# A nanobody against the helical face of a MazG-domain protein

An aspartate on a target helix lay where the nanobody's CDR1 and CDR3 loops met, flanked by acidic and nonpolar side chains. The target was the NTP pyrophosphohydrolase MazG putative catalytic core domain-containing protein from Lachnospiraceae.

Target sequence: MDKKSQEFKNLIYDLANGSLDLEHFPVAESKYVENEYEEGKLCNRLYSEMRDAYDRICARLGKPDQEDRDVEIIIDSLLDIGKHFSMKMYDYGYFFASQN

Starting nanobody (VHH): EVQLLESGGGEVQPGGSLRLSCAASGFTLPMRTMSWYRQAPGKQREWVSEIRLFDGTKYAESVKGRFTISRDNAKNTLYLQMSSLRAEDTAVYYCAKVKVYDQNGEVDHWGQGTLVTVKP

Predicted complex (target, then binder):
Amino acid sequence: MDKKSQEFKNLIYDLANGSLDLEHFPVAESKYVENEYEEGKLCNRLYSEMRDAYDRICARLGKPDQEDRDVEIIIDSLLDIGKHFSMKMYDYGYFFASQN
Amino acid sequence: EVQLLESGGGEVQPGGSLRLSCAASGFTLPMRTMSWYRQAPGKQREWVSEIRLFDGTKYAESVKGRFTISRDNAKNTLYLQMSSLRAEDTAVYYCAKVKVYDQNGEVDHWGQGTLVTVKP
């Protein structure tokens, strides 16, 4: 697969993001790219802290159904910002690594 | 790029059960709002169920108690477990990613759909 292709970048993103079913879709790249949401990793802890904070906000606002649109907008926006920067950083890394 | 691929549709007898799957890629499923919609022949597409941030769930009144939305974080896959199926549940079922930060809560991406037929 072309390492500059969007398809390859999506694969690396999905591997790092834990968003690929490796049991049904095994790929060789899984030997080199770790799932950053695994137990004991930073992203797993931050996920748990965000969930706990959301629960506290909803309790304080009297929303036991865990439903607050503004918090959901904030998180959803930050996830898309993070994906955008991840793709940009890949491109810059590839470009500068090729500058020899 | 976001990709959604439904499967699990088919024919079933009244009172039967099916589980629909939606394999997602290009985003972290567990923290996103995902929905199931359906469209019966000659009808408008209608919302069925939604799973939101940290697994909050909602259901259309017509399916409450019969359908269960869930997801598997390890497989990045959304599910709709359907039980006690009725003829009026016959439809093409669509997986949808919702763009929450667009104040209208519009569907951002649609799957291709999977047909569920409940025999009379």

All structures and outcomes here were computed, and none was checked by experiment. Residues are numbered sequentially along each chain, without an antibody scheme.

In the starting model, that aspartate, Asp76, contacted binder Arg32, Val100 and Tyr101. CDR2 lay over target Tyr54 and Glu67, while the start of CDR1 and parts of the framework met the target's N-terminal region. Each trial was built on the running best and compared with it.

## CDR3 and the edges of the site

Trial 1, Val98Arg in CDR3, was predicted to diminish binding. The valine had only grazed target Asp76, and the arginine variant could not be placed reliably on the target. A long, charged side chain may have fitted poorly at the base of the loop, despite the acid nearby.

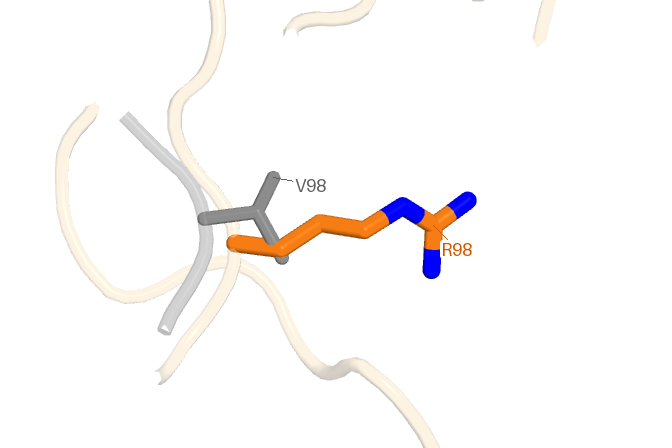
Val98Arg, with the old side chain gray and the new one orange; target residues are blue in close-ups, but none is near enough to appear here. Each close-up shows one of several predicted models, with close polar atoms joined by dashes; only those that persist from model to model count as bonds in the text.

With Lys58Val in trial 2, predicted affinity fell. This CDR2 lysine had formed a salt bridge with target Glu67, whereas valine found no lasting partner. Among other shifts, binder Arg52 lost its bridge to target Glu72, and binder Lys75 gained one to target Glu23. The acidic edge beside CDR2 appeared to favor a positive charge.

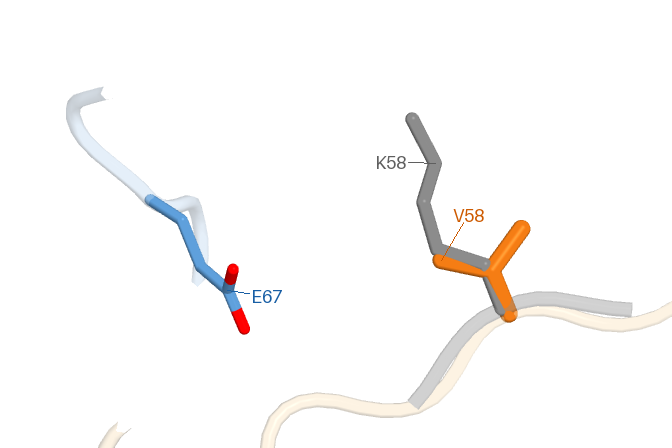
Lys58Val with target Glu67.

Trial 3 combined Gly26Asp/Leu53His and was expected to give a weaker binder. In CDR1, Asp26 kept the backbone hydrogen bond to target Lys83, lost the one to Asp14 and bonded to Asn10. In CDR2, His53 still lay against target Glu72 and Ile75 but exchanged Tyr54 for Asp76. Either lost glycine flexibility or poorer nonpolar packing could have been responsible.

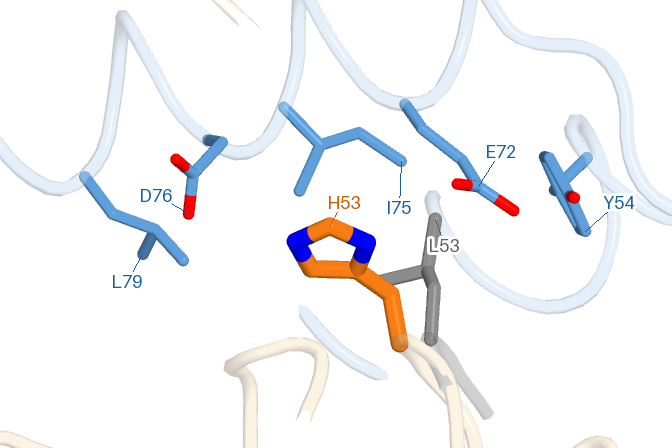
Leu53His with target Tyr54, Glu72, Ile75, Asp76 and Leu79.

The CDR3 pair Lys99Asn/Val100Ala, trial 4, was expected to reduce affinity. Lys99 had been in marginal contact with target Asp76, while Val100 had nestled among target Glu72, Ile73 and Asp76. The variant had no dependable binding orientation. Alanine may have been too small for that space, although a positive charge was removed at the same time.

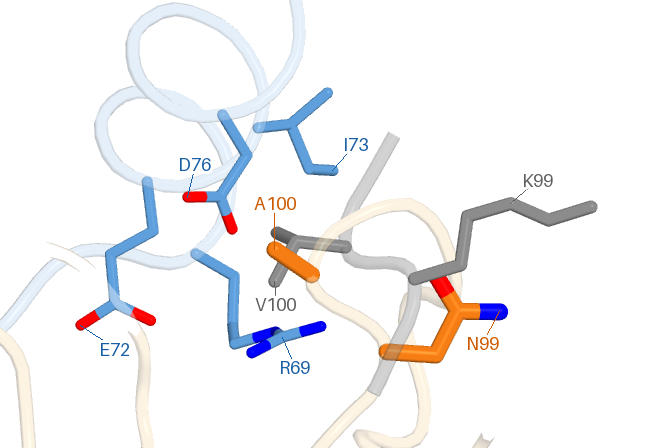
Lys99Asn/Val100Ala with target Arg69, Glu72, Ile73 and Asp76.

## CDR2 and CDR3 along the helices

Phe54Gln in trial 5 left predicted affinity about level. The CDR2 phenylalanine had rested against target Tyr47, Met50, Arg51 and Tyr54. Glutamine kept the Tyr54 contact and hydrogen-bonded to target Asp55 and the Arg51 backbone, while the binder's own Asp55 gained a salt bridge to that arginine. Polar contacts seemed to compensate for lost packing, but the substitution was not kept.

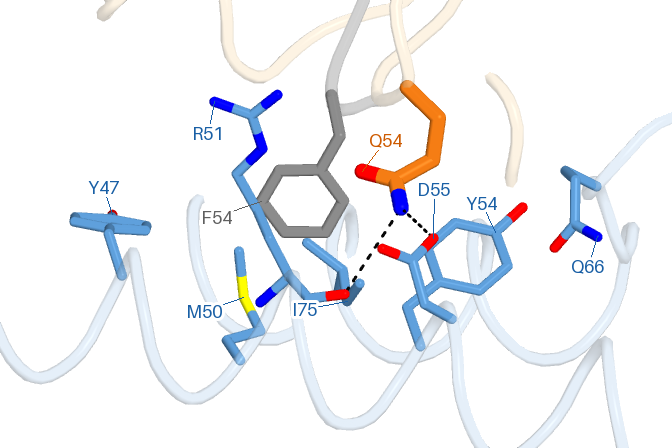
Phe54Gln with target residues including Tyr47, Met50, Arg51, Tyr54 and Asp55.

The Asn104Asp variant of trial 6 was predicted to bind about as well as the running best and was set aside. The CDR3 asparagine had only brushed target Arg69, and aspartate made no persistent contact despite its complementary charge.

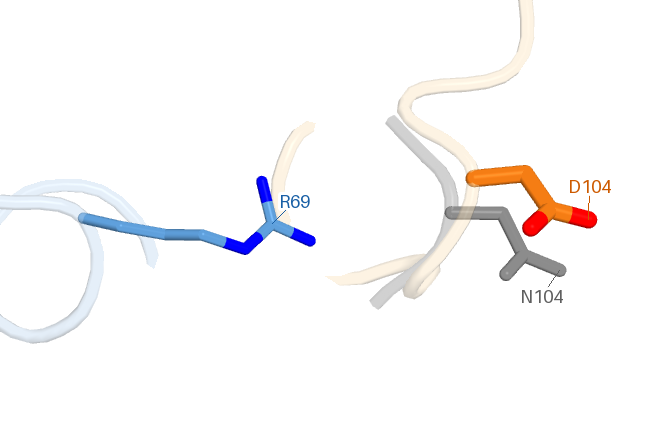
Asn104Asp with target Arg69.

Trial 7, Val100Ile, made no appreciable difference to expected affinity. Isoleucine covered the same target residues, Glu72, Ile73 and Asp76, and retained the backbone hydrogen bond to Arg69, though not the one to Asp76. The extra carbon seemed to fit without benefit, and valine stayed.

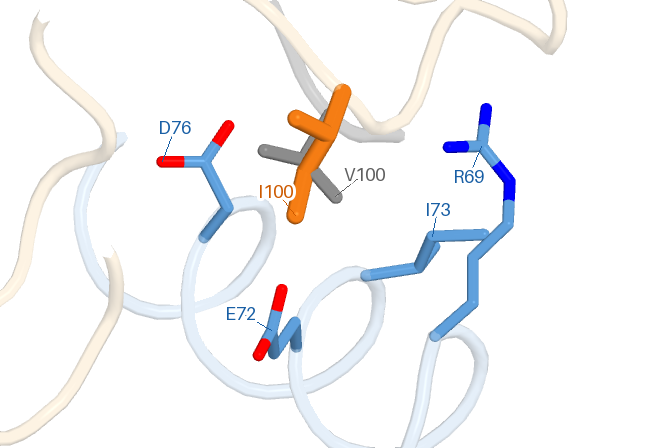
Val100Ile with target Arg69, Glu72, Ile73 and Asp76.

## CDR1 at the center of the site

In trial 8, Arg32His was predicted to diminish binding sharply. The arginine had formed salt bridges with target Asp76 and Asp80, hydrogen-bonded to the Asp76 backbone and leaned on Leu79. With histidine, no reliable complex emerged. Being shorter and mostly uncharged, it probably could not span the acids.

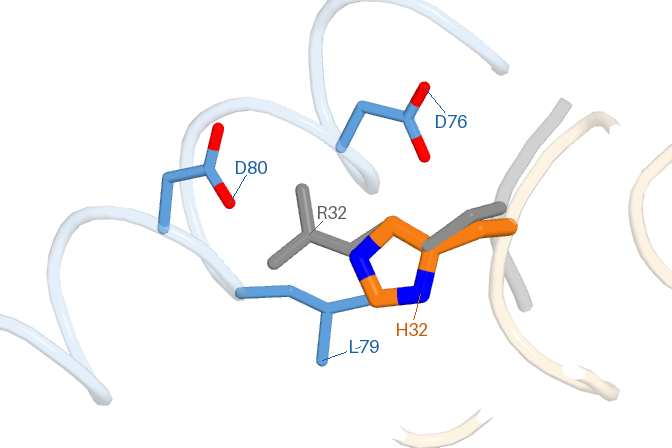
Arg32His with target Asp76, Leu79 and Asp80.

Trial 9 introduced Arg32Ile/Val100Leu, and predicted affinity fell steeply. Isoleucine had no means of replacing the arginine's salt bridges, and leucine changed the shape offered to target Glu72, Ile73 and Asp76. The binder's placement became uncertain. Losing the arginine was a plausible cause, but the leucine's share was not isolated.

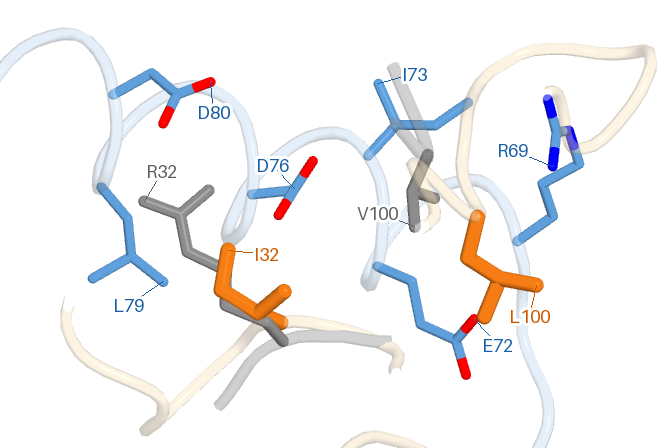
Arg32Ile/Val100Leu laid onto the earlier design's pose, with target Arg69, Glu72, Ile73, Asp76, Leu79 and Asp80.

The Gly26His/Met31Gln variant in trial 10 was predicted to bind worse. The glycine backbone had bonded to target Asp14 and Lys83, and the methionine had sat among target Tyr47, Met50 and Leu79. A polar amide might have suited that oily patch poorly, but the modelled complex was too uncertain to read, and neither substitution was tried alone.

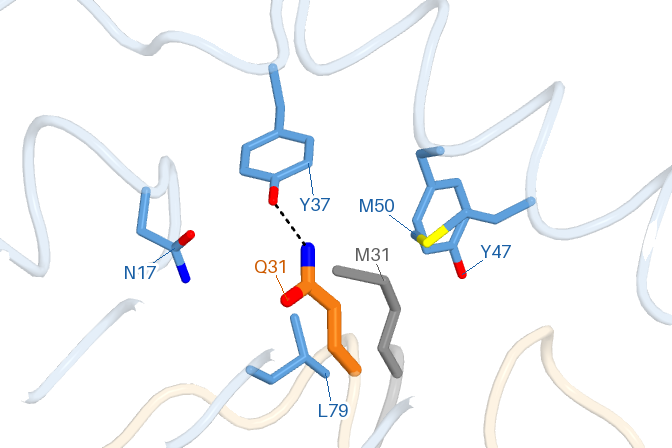
Met31Gln with target Asn17, Tyr37, Tyr47, Met50 and Leu79.

Arg32Asp, trial 11, was expected to make a much weaker binder. It put a negative charge where arginine had paired with target Asp76 and Asp80, and no convincing bound arrangement was found. Repulsion may have contributed, but the simplest reading of all the position 32 variants was that the site needed a long, positive side chain. The starting design remained the running best.

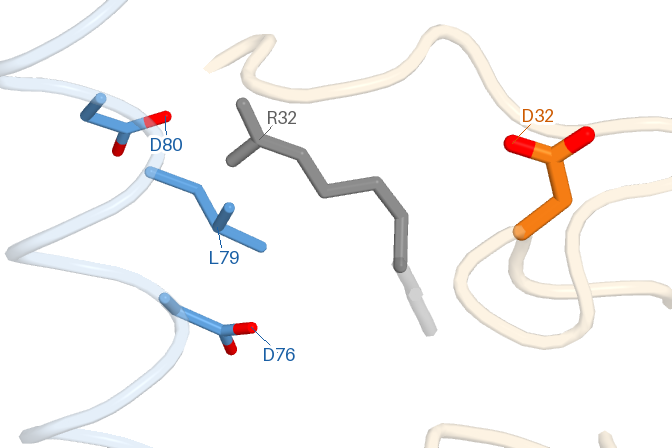
Arg32Asp with target Asp76, Leu79 and Asp80.

## Around target Glu67 and Arg69

Trial 12, Gly56Arg in CDR2, was predicted to boost binding. Glycine had made no stable contact. Arginine lay along target Tyr54, Gln66 and Glu67, formed a salt bridge with target Asp55 and hydrogen-bonded to the Gln66 backbone. Its length and charge apparently suited this acidic edge, and it was carried forward.

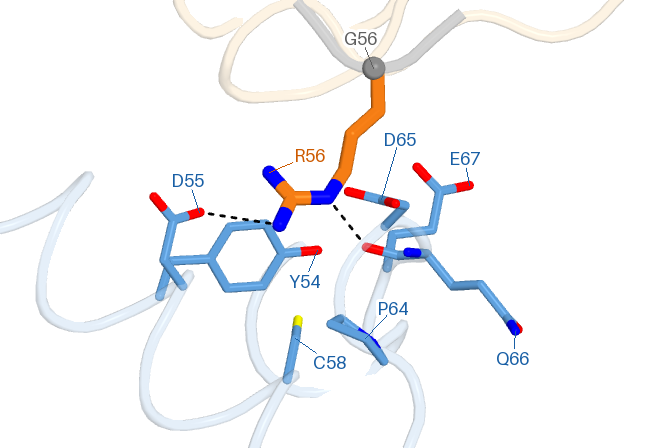
Gly56Arg with target residues including Tyr54, Asp55, Gln66 and Glu67.

With Tyr101Thr/Asn104Glu in trial 13, predicted affinity rose. The tyrosine had contacted target Asp76, Ser77 and Asp80, whereas Thr101 made only a backbone hydrogen bond to target Arg69. Glu104 stayed at the fringe of that arginine. Binder Lys99 gained a salt bridge to target Asp80, while binder Arg52 lost its bridge to Glu72. Removing the ring may have made room for the lysine, though neither substitution could be credited alone. Both entered the running best.

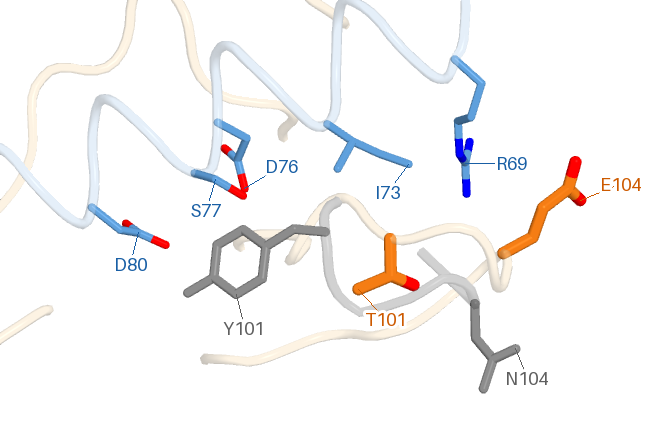
Tyr101Thr/Asn104Glu with target Arg69, Ile73, Asp76, Ser77 and Asp80.

Thr101Pro/Asp102Gly, trial 14, was expected to reduce affinity greatly. Proline kept the backbone bond to target Arg69 and also pressed against it, while glycine gave up a faint contact with target Ile73. Neighboring binder Val100 lost its packing with target Glu72 and Ile73. A rigid residue beside a flexible one may have reshaped CDR3, outweighing the relief of a like-charge approach between binder Arg52 and target Arg69.

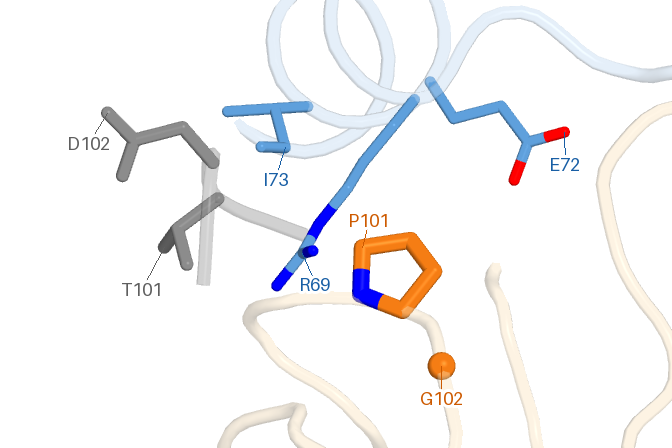
Thr101Pro/Asp102Gly, with the old binder laid onto the new pose, beside target Arg69, Glu72 and Ile73.

## The flanks of CDR1

Trial 15 made Phe27Trp/Glu104Asp, and predicted binding was essentially unchanged. Phe27 had skimmed target Tyr13, Asp14 and Ser19, and tryptophan made a backbone hydrogen bond to Ser19. Salt bridges appeared from binder Asp104 to target Arg69 and from binder Lys97 to target Asp76. These added contacts brought no net advantage, and the pair was not retained.

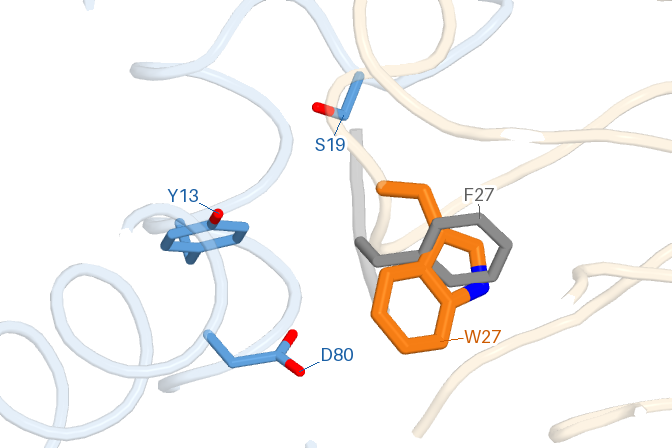
Phe27Trp with target Tyr13, Ser19 and Asp80.

In trial 16, Thr33His was expected to enhance affinity. Threonine had no consistent partner, but histidine reached target Glu72 and rested against it. The ring may have filled a gap, enough to offset the loss of the bridge between binder Lys99 and target Asp80. This variant became the running best.

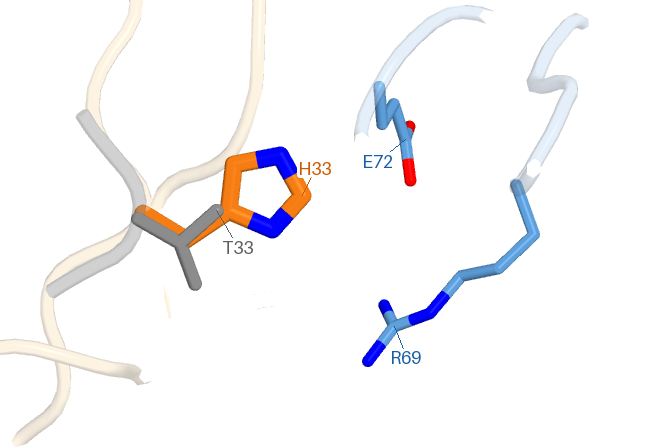
Thr33His with target Arg69 and Glu72.

The Phe27Asn variant of trial 17 was predicted to bind worse and was dropped. Both side chains made only glancing contact with target Tyr13 and Asp14. Binder Thr28 lost its packing with target Asn17, yet binder Arg52 regained its bridge to target Glu72. These mixed changes did not clearly explain the result.

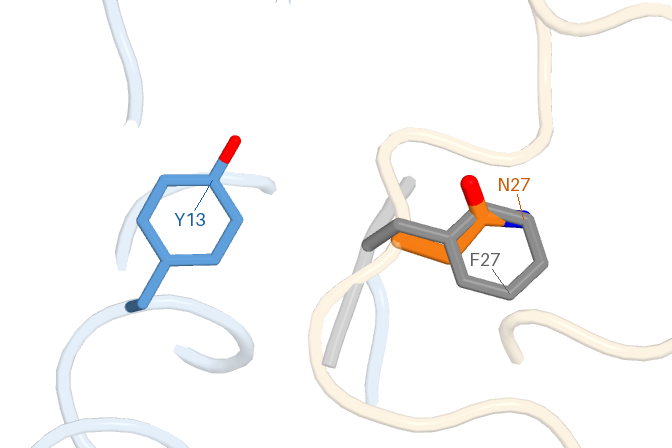
Phe27Asn with target Tyr13.

Trial 18, Phe27Asp/Pro30Ile, was expected to give a stronger binder, and both substitutions were kept. Proline had scarcely reached target Tyr47 and Leu79, whereas isoleucine packed against Tyr37 and Tyr47. New hydrogen bonds joined binder Thr28 to target Ser19 and the backbones of binder Ala74 and target Leu20. Asp27 traded the phenylalanine's faint contacts for a position near the like-charged target Asp80. Better nonpolar packing may have outweighed that repulsion, but the two effects were not separated.

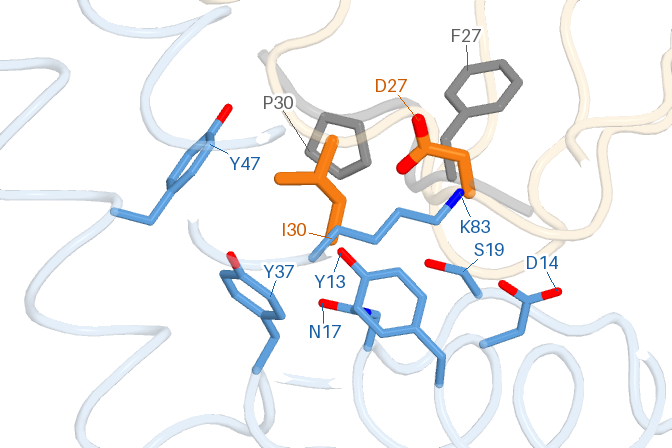
Phe27Asp/Pro30Ile with target residues including Tyr13, Asp14, Ser19, Tyr37 and Tyr47.

## The whole interface

The best design overall came from trial 18 and carried Phe27Asp/Pro30Ile/Thr33His/Gly56Arg/Tyr101Thr/Asn104Glu. It was predicted to bind far better than the start, and its interface was modelled with confidence.

Final sequence: EVQLLESGGGEVQPGGSLRLSCAASGDTLIMRHMSWYRQAPGKQREWVSEIRLFDRTKYAESVKGRFTISRDNAKNTLYLQMSSLRAEDTAVYYCAKVKVTDQEGEVDHWGQGTLVTVKP

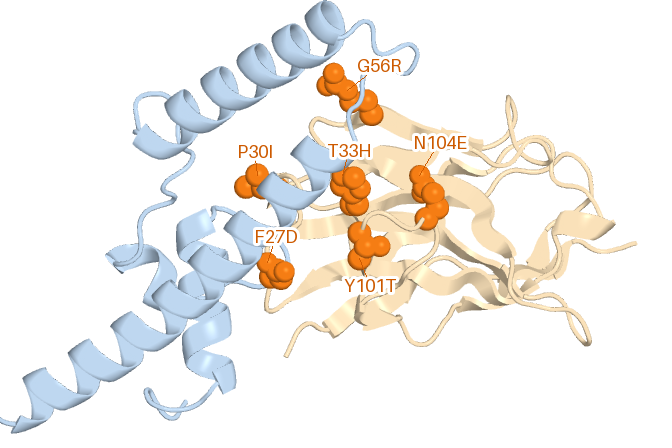
The final complex, with the target pale blue, the binder pale orange and the side chains that differ from the start as orange spheres.

The predictions favored long, positive side chains facing the target's acids. Binder Arg32 against target Asp76 and Asp80 was the clearest case, joined by Arg56 against target Asp55 and Lys58 against target Asp65 and Glu67. The favored design also set nonpolar binder residues Ile30, Met31, Leu53 and Phe54 on the target's tyrosine-rich surface, with His33 against target Glu72, although glutamine served about equally at binder position 54. In CDR3, valine or isoleucine suited position 100, and the backbone of positions 101 and 103 bonded to target Arg69.

The predictions argued against replacing binder Arg32, removing the charge at 58, or placing arginine at 98 or asparagine at 27. Proline at 101 with glycine at 102 was strongly disfavored. Replacing Gly26, making 31 or 53 polar, and shrinking 100 while neutralizing 99 also looked unfavorable, though that evidence came only from paired substitutions.